# Reshaping a minibinder against yeast ribosomal protein eL6A

Our target was large ribosomal subunit protein eL6A from Saccharomyces cerevisiae: SAQKAPKWYPSEDVAALKKTRKAARPQKLRASLVPGTVLILLAGRFRGKRVVYLKHLEDNTLLISGPFKVNGVPLRRVNARYVIATSTKVSVEGVNVEKFNVEYFAKEKLTKKEKKEANLFPEQQNKEIKAERVEDQKVVDKALIAEIKKTPLLKQYLSASFSLKNGDKPHMLKF

We began with this 74-residue minibinder: GVEEEIDNLYSRLIVIALDFSPDNMGELESIERGLRRALRRAREAENRENVRQLLRIQRENRRDVRELQRRLQQ

Computed backbone of the complex, before any changes:
């Protein structure tokens, strides 16, 4: 992918940027990532949000959630190249994530394409898939929030937004 | 009650998050109106947890509105 390192103003809080051109591309994230690690998203619609890592999927993406009720990030897949792992961890022992595999998200993509092409009968299937996603999100939210409440100030930490200058917001990063 | 309205607003925002597009602007505006009504009731009841949850939802809803407005501009 393209290298975008010059967008940041380097500081000691942005160690990853100092090494981006040479060392950064393959990281040992899978070996060092434990379910429950809090990640910071670096790209996409939710750039800058802190999320809880839930599991590694077969397409080499990471399943994460904010959870949605805390900071608006739903269950979704993210590319491991665009996250930073923090030292903060949340127990996910009580969170059942077996349902959320690659096929789970593939059904949603097909429904979106059908919705755009025609209004013939796919509407009922779309409603059922969305209702399932909403219910699944609420179940995961409830389980994650129960664990998050056990650590003082963690809910506030996850719900806090931070701003990065030039879109990367390096002064708010903590590893 | 206000708790049920909070749950309804969360469900509607989850739906928007699953399919984020300019077609959502009317729903986001409807959600904003519901948020304002629910906030007024939560403040009158002095329920700080409900107010805090509603303010968080409002911030996210307004962020979505700004993002859609930016996408609608060239």
């Amino acid at each position: 992918s393209a290298q975008k390192a010059p967008k940041w103003y380097p500081s000691e809080d942005v160690a990853a940027l100092k090494k981006t051109r040479k060392a950064a591309r393959p990281q040992k994230l899978r070996a060092s990532l434990v379910p429950g690690t809090v990640l910071i998203l670096l790209a996409g619609r939710f750039r800058g949000k802190r999320v809880v890592y839930l599991k590694h999927l077969e397409d080499n993406t990471l399943l994460i959630s904010g959870p949605f009720k805390v900071n608006g990030v739903p269950l979704r897949r993210v590319n491991a190249r665009y996250v930073i792992a923090t030292s903060t961890k949340v127990s996910v022992e009580g969170v059942n994530v077996e349902k959320f595999n690659v096929e789970y998200f593939a059904k949603e993509k097909l429904t979106k394409k059908e919705k755009k092409e025609a209004n013939l009968f796919p509407e009922q299937q779309n409603k059922e898939i969305k209702a399932e996603r909403v219910e699944d999100q609420k179940v995961v939210d409830k389980a994650l929030i129960a664990e998050i409440k056990k650590t003082p100030l963690l809910k506030q930490y996850l719900s806090a937004s931070f701003s990065l200058k030039n879109g990367d917001k390096p002064h708010m990063l903590k590893f | 009650g206000v708790e049920e309205e909070i749950d309804n607003l969360y469900s509607r925002l989850i739906v928007i998050a699953l399919d984020f597009s300019p077609d959502n602007m009317g729903e986001l505006e409807s959600i904003e109106r519901g948020l304002r009504r629910a906030l007024r009731r939560a403040r009158e009841a002095e329920n700080r947890e409900n107010v805090r949850q509603l303010l968080r939802i409002q911030r996210e809803n307004r962020r979505d509105v700004r993002e859609l407005q930016r996408r609608l501009q060239q």

Let's look at the site. The binder's first helix lay across a hydrophobic patch formed by target Phe68, Pro74 and Val134. Around it stood basic target residues, including Arg45, Lys49, Lys69 and Lys138, several of them paired with acids on the binder's first and third helices.

All structures and effects here came from computational prediction, and real binding may differ. Each mutant was built on, and compared with, the best binder so far, which I'll call the template.

## 1. Phe20 to Tyr

We start in a binder loop, where Phe20 rested against target Arg45. Tyrosine made a poorer predicted binder. Its ring still met that arginine, so the contacts offered no clear explanation.

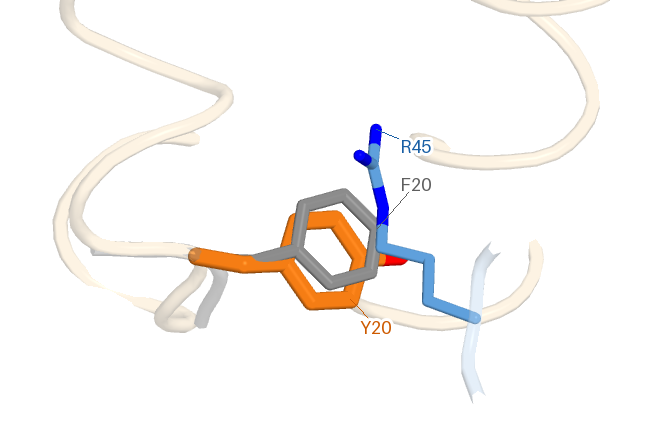
Binder Phe20 to Tyr beside target Arg45, with the old side chain gray, the new one orange and the target's residues blue. The close-ups each come from a single predicted structure, whose polar contacts are dashed; the discussion ignores those that don't recur across predictions.

## 2. Arg56 to Lys

On the third helix, Arg56 hydrogen-bonded to target Ser159 and the Val70 backbone, close to the like charge of target Lys155. Lysine left predicted affinity about the same, and the template stayed. It bonded to the backbone of target Lys69 and Val70, perhaps a roughly even exchange.

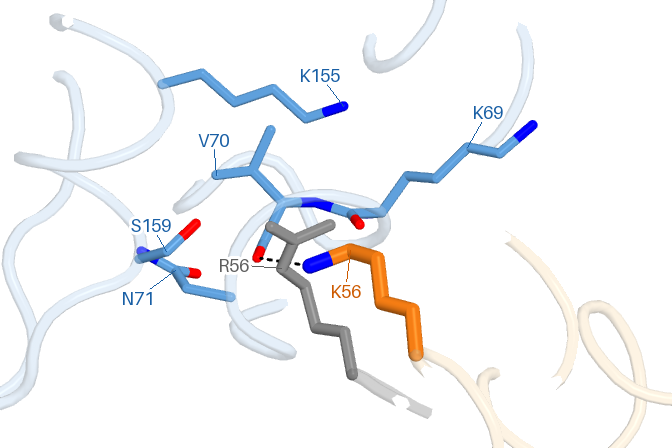
Binder Arg56 to Lys, with target Lys69, Val70, Lys155 and Ser159.

## 3. Ile14 to Leu

Ile14, on the first helix, nestled among target Phe68, Val134 and Gln137. Leucine was predicted to be harmless, but wasn't kept. The binder shifted, and leucine held those partners while reaching target Pro74, suggesting some latitude in aliphatic shape.

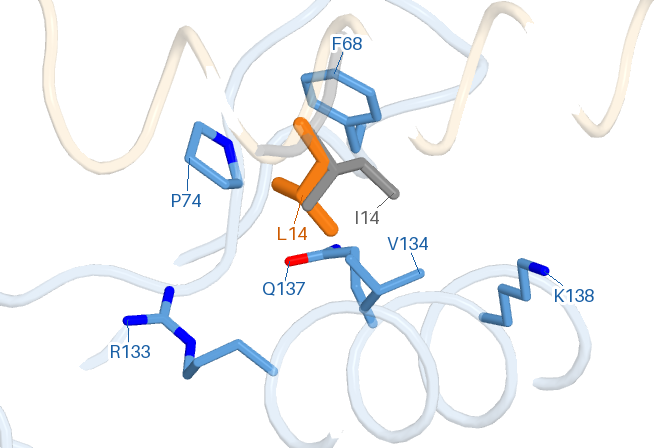
Binder Ile14 to Leu among target Phe68, Pro74, Val134 and Gln137.

## 4. Asp7 to Glu and Asp64 to Glu

Now take two salt bridges, from first-helix Asp7 to target Lys138 and from third-helix Asp64 to target Arg45. Lengthening both acids brought a slight predicted gain and a new template. Both bridges survived. Extra reach may have eased their geometry, though we can't credit either substitution alone.

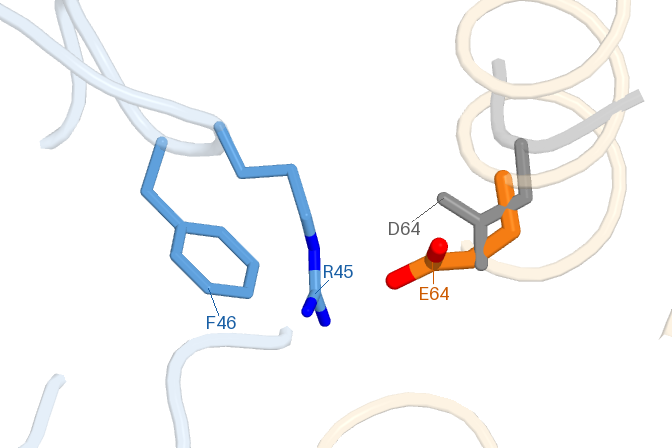
Binder Asp64 to Glu beside target Arg45 and Phe46.

## 5. Arg56 to Val

Back to binder Arg56, which still sat near positively charged target Lys155. With valine, predicted affinity increased, and this mutant became the template. Valine only grazed target Lys69 and Val70, while binder Arg59 found the latter's backbone. Removing a positive charge from basic surroundings probably helped, which would fit the lack of benefit from lysine.

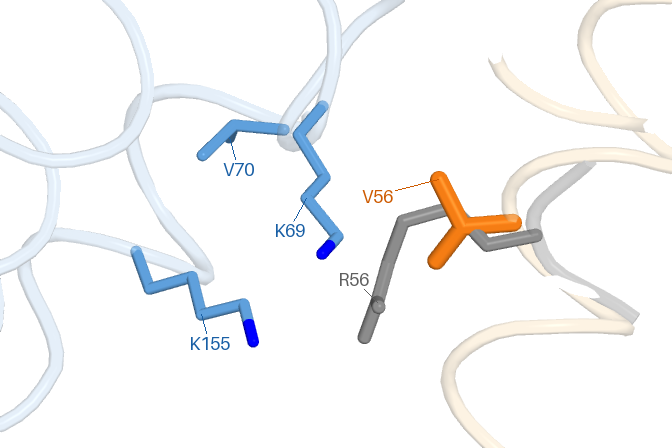
Binder Arg56 to Val, with target Lys69, Val70 and Lys155.

## 6. Arg71 to Glu

Late in the third helix, Arg71 brushed target Arg45. Reversing its charge was predicted to be harmful. You might have expected a salt bridge, but glutamate found no lasting partner. Binder Arg59 also lost its bond to target Val70, a possible reason for the setback.

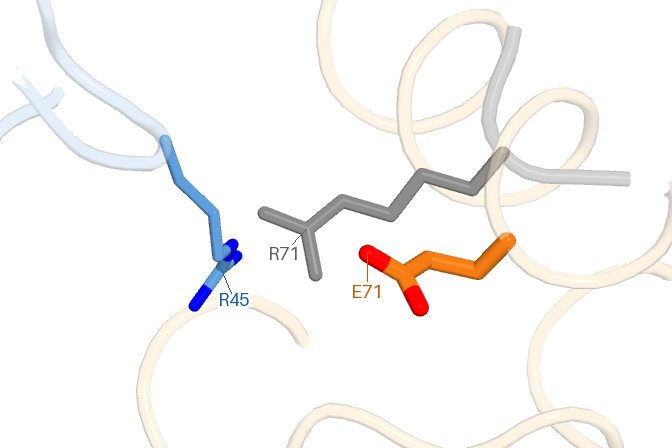
Binder Arg71 to Glu, with target Arg45.

## 7. Tyr10 to Glu

Tyr10, on the first helix, lay against target Phe68, Lys69 and Lys138 and hydrogen-bonded to target Asp141. The glutamate mutant was a slightly better predicted binder and was carried forward. It still touched target Phe68 and formed a salt bridge with target Lys69, which apparently outweighed sitting near the acidic Asp141.

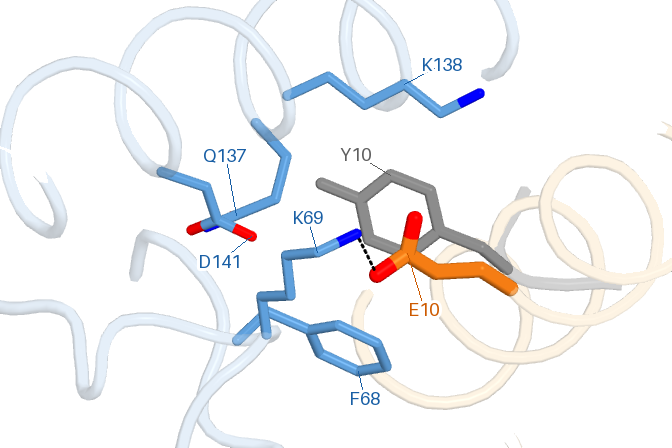
Binder Tyr10 to Glu among target Phe68, Lys69, Lys138 and Asp141.

## 8. Leu18 to Met and Arg66 to Phe

First-helix Leu18 touched target Pro74 and Arg133, whereas third-helix Arg66 had no regular partner on the target. Predicted affinity hardly moved, and the template stood. Methionine extended to target Gln137 and phenylalanine stayed unengaged, so the pair seemed to add little useful packing.

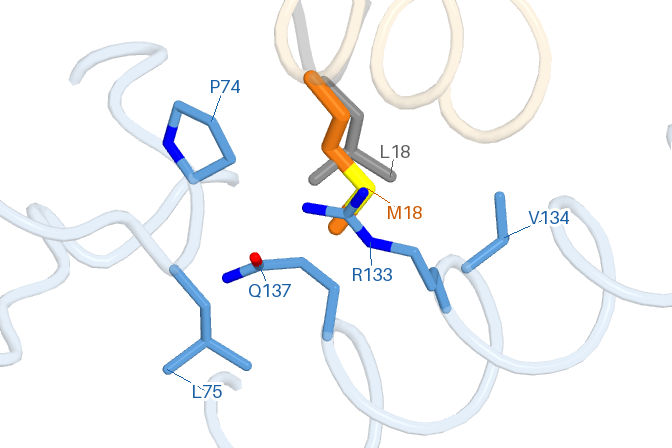
Binder Leu18 to Met near target Pro74, Arg133 and Gln137.

## 9. Glu60 to Ile and Glu64 to Phe

These third-helix acids formed salt bridges with target Lys49 and Arg45, respectively. Making both hydrophobic produced a predicted loss. The binder repositioned, with both new side chains against target Phe68 and Gly72. That packing presumably couldn't repay the missing bridges.

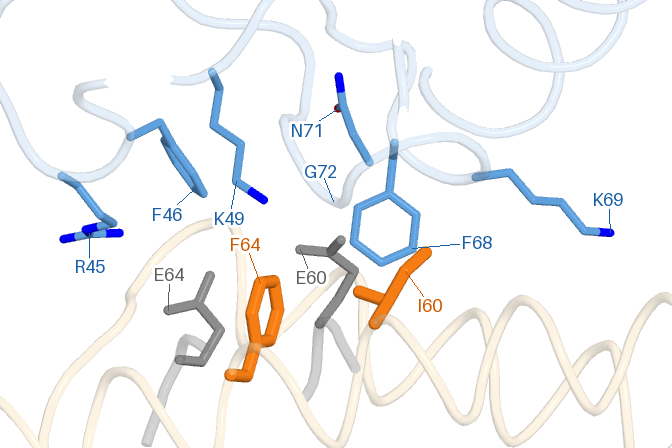
Binder Glu60 to Ile and Glu64 to Phe, with target Arg45, Lys49, Phe68 and Gly72.

## 10. Ala17 to Tyr and Arg63 to Trp

First-helix Ala17 sat against target Phe68 and Pro74, its backbone bonded to target Arg45. Third-helix Arg63 touched target Phe46 and Lys49 and bonded to the backbone of target Arg45 and Arg47. Predicted affinity decreased sharply.

Tyrosine added contacts with target Phe46 and Gly72, while tryptophan gave up the bond to target Arg47 and reached target Asn166. Binder Glu10 lost its salt bridge, and binder Leu18 left target Pro74. The added bulk may have unseated the first helix, but either ring could be responsible.

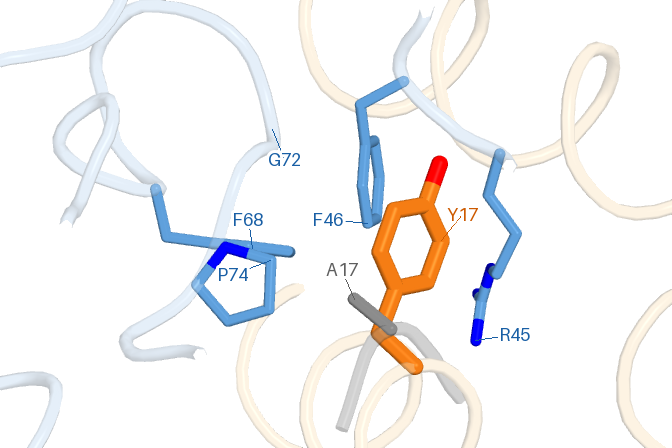
Binder Ala17 to Tyr among target Phe46, Phe68, Gly72 and Pro74.

## 11. Glu10 to Tyr and Glu64 to Asp

Binder Glu10 paired with target Lys69, and binder Glu64 with target Arg45. Restoring both starting residues gave a poorer predicted binder. Aspartate kept its bridge, while tyrosine regained its earlier contacts at the expense of one. That fitted the preference seen in mutant 7, although the shorter acid may also have mattered.

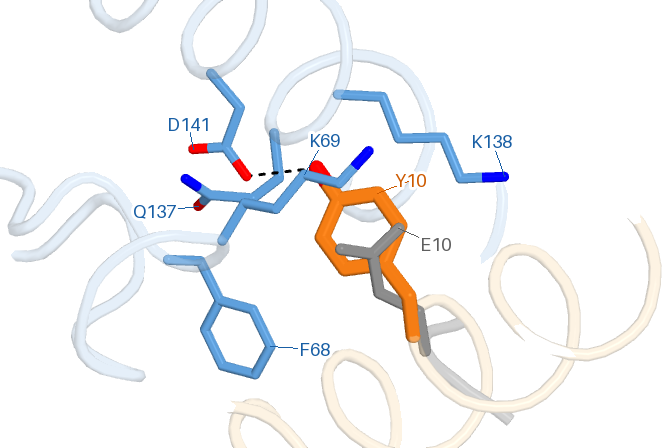
Binder Glu10 to Tyr, with target Phe68, Lys69, Lys138 and Asp141.

## 12. Ser11 to Asp and Arg71 to Glu

First-helix Ser11 hydrogen-bonded to target Lys138, and binder Arg71 now leaned on target Arg45. Together, the substitutions were predicted to be harmful. Aspartate bridged to that lysine, but glutamate scarcely reached the arginine. Since Arg71 to Glu had already brought a predicted loss alone, we can't simply blame the aspartate.

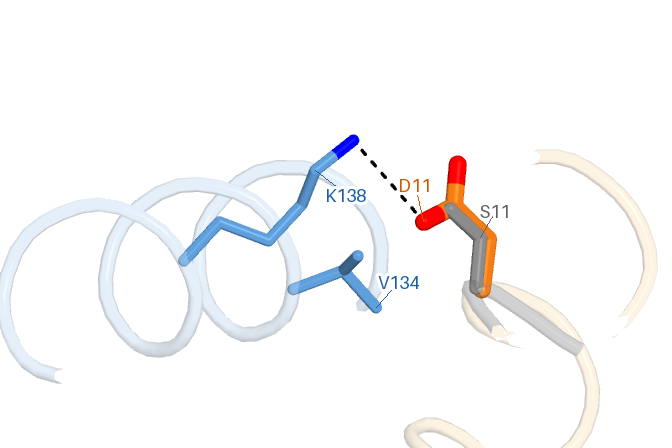
Binder Ser11 to Asp beside target Val134 and Lys138.

## 13. Ile14 to Val and Glu60 to Phe

Binder Ile14 occupied the hydrophobic patch, while binder Glu60 bridged to target Lys49 and touched target Asn71 and Gly72. There was no clear predicted gain or loss, so neither substitution was retained. Valine stayed on the patch, and phenylalanine spread along target Phe68 through Gly72, possibly compensating for the lost bridge.

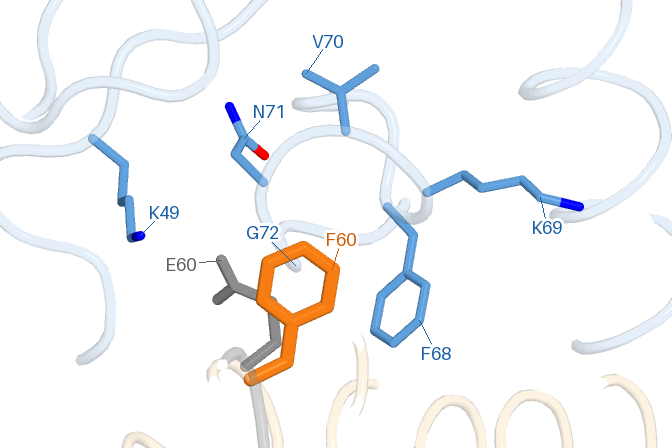
Binder Glu60 to Phe, with target Lys49 and Phe68 through Gly72.

## 14. Gln58 to Ser and Arg71 to Glu

On the third helix, Gln58 made no persistent target contact, and Arg71 rested on target Arg45. Predicted affinity increased, giving us a new template.

Serine didn't engage the target either, but the binder settled differently, and its Glu71 now formed a salt bridge with target Arg45. The charge reversal may pay only when the pose permits that pairing. Serine was never tried alone, and the contacts don't explain its role.

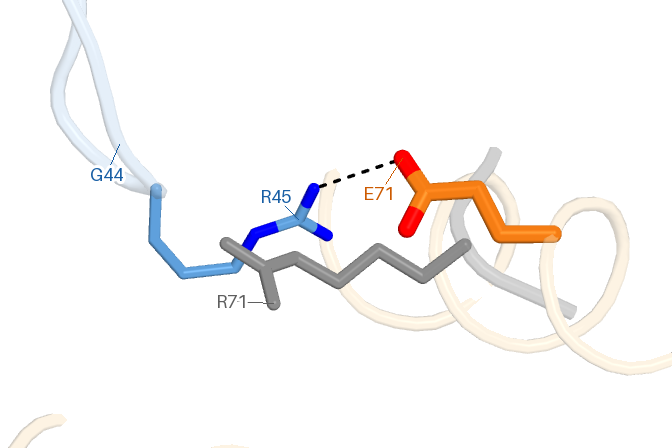
Binder Arg71 to Glu beside target Gly44 and Arg45.

## 15. Glu10 to Trp and Ile14 to Tyr

Binder Glu10 bridged to target Lys69, and binder Ile14 touched target Phe68, Val134, Gln137 and Lys138. The aromatic pair brought a predicted loss and was set aside. Both rings lay on the patch, and tyrosine hydrogen-bonded to target Arg133 and Gln137. However, the bridge disappeared, and binder Ser11 and Leu13 lost their partners, suggesting that the rings displaced useful interactions.

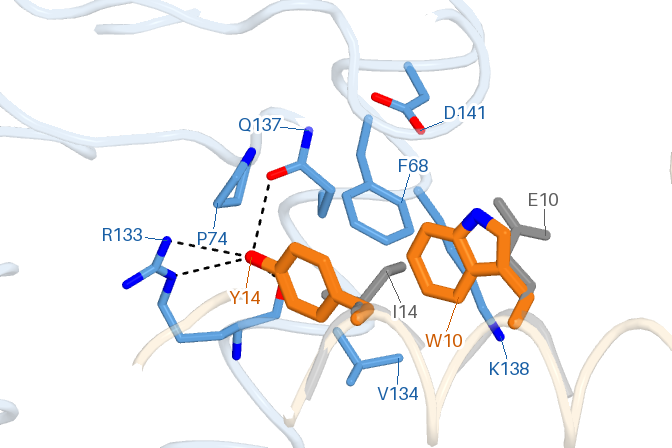
Binder Glu10 to Trp and Ile14 to Tyr, with target Phe68, Arg133, Val134, Gln137 and Lys138.

## What this target wants

The best design was mutant 14, a far better predicted binder than the start, with a confidently modelled interface: GVEEEIENLESRLIVIALDFSPDNMGELESIERGLRRALRRAREAENRENVRQLLVISRENRREVRELQRELQQ

It carried glutamates at positions 7, 10, 64 and 71, along with Val56 and Ser58.

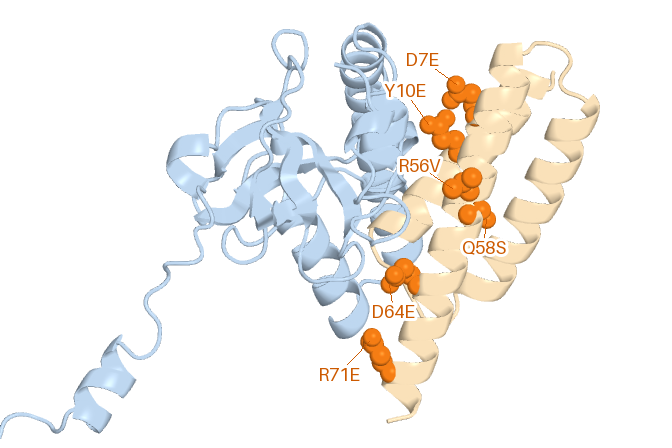
The final complex, with the target pale blue, the binder pale orange and side chains that differ from the start as orange spheres.

So what should you take home? The predictions favored modest hydrophobic side chains over the target patch of Phe68, Pro74 and Val134, supplied by binder Leu13, Ile14, Ala17 and Leu18. Similar aliphatic residues were tolerated at 14 and 18, and phenylalanine was preferred to tyrosine at 20.

Around that core, they favored acids that reached a basic partner. Binder glutamates 7, 10, 49, 60 and 67 paired with target Lys138, Lys69, Lys155, Lys49 and Arg47, respectively, and glutamates 64 and 71 shared target Arg45. At binder position 56, neutral valine did better than a positive side chain.

They argued against paired bulky aromatics at binder positions 10 and 14 or 17 and 63, against removing the acids at 60 and 64 together, and against assuming that an acid will help just because an arginine lies nearby.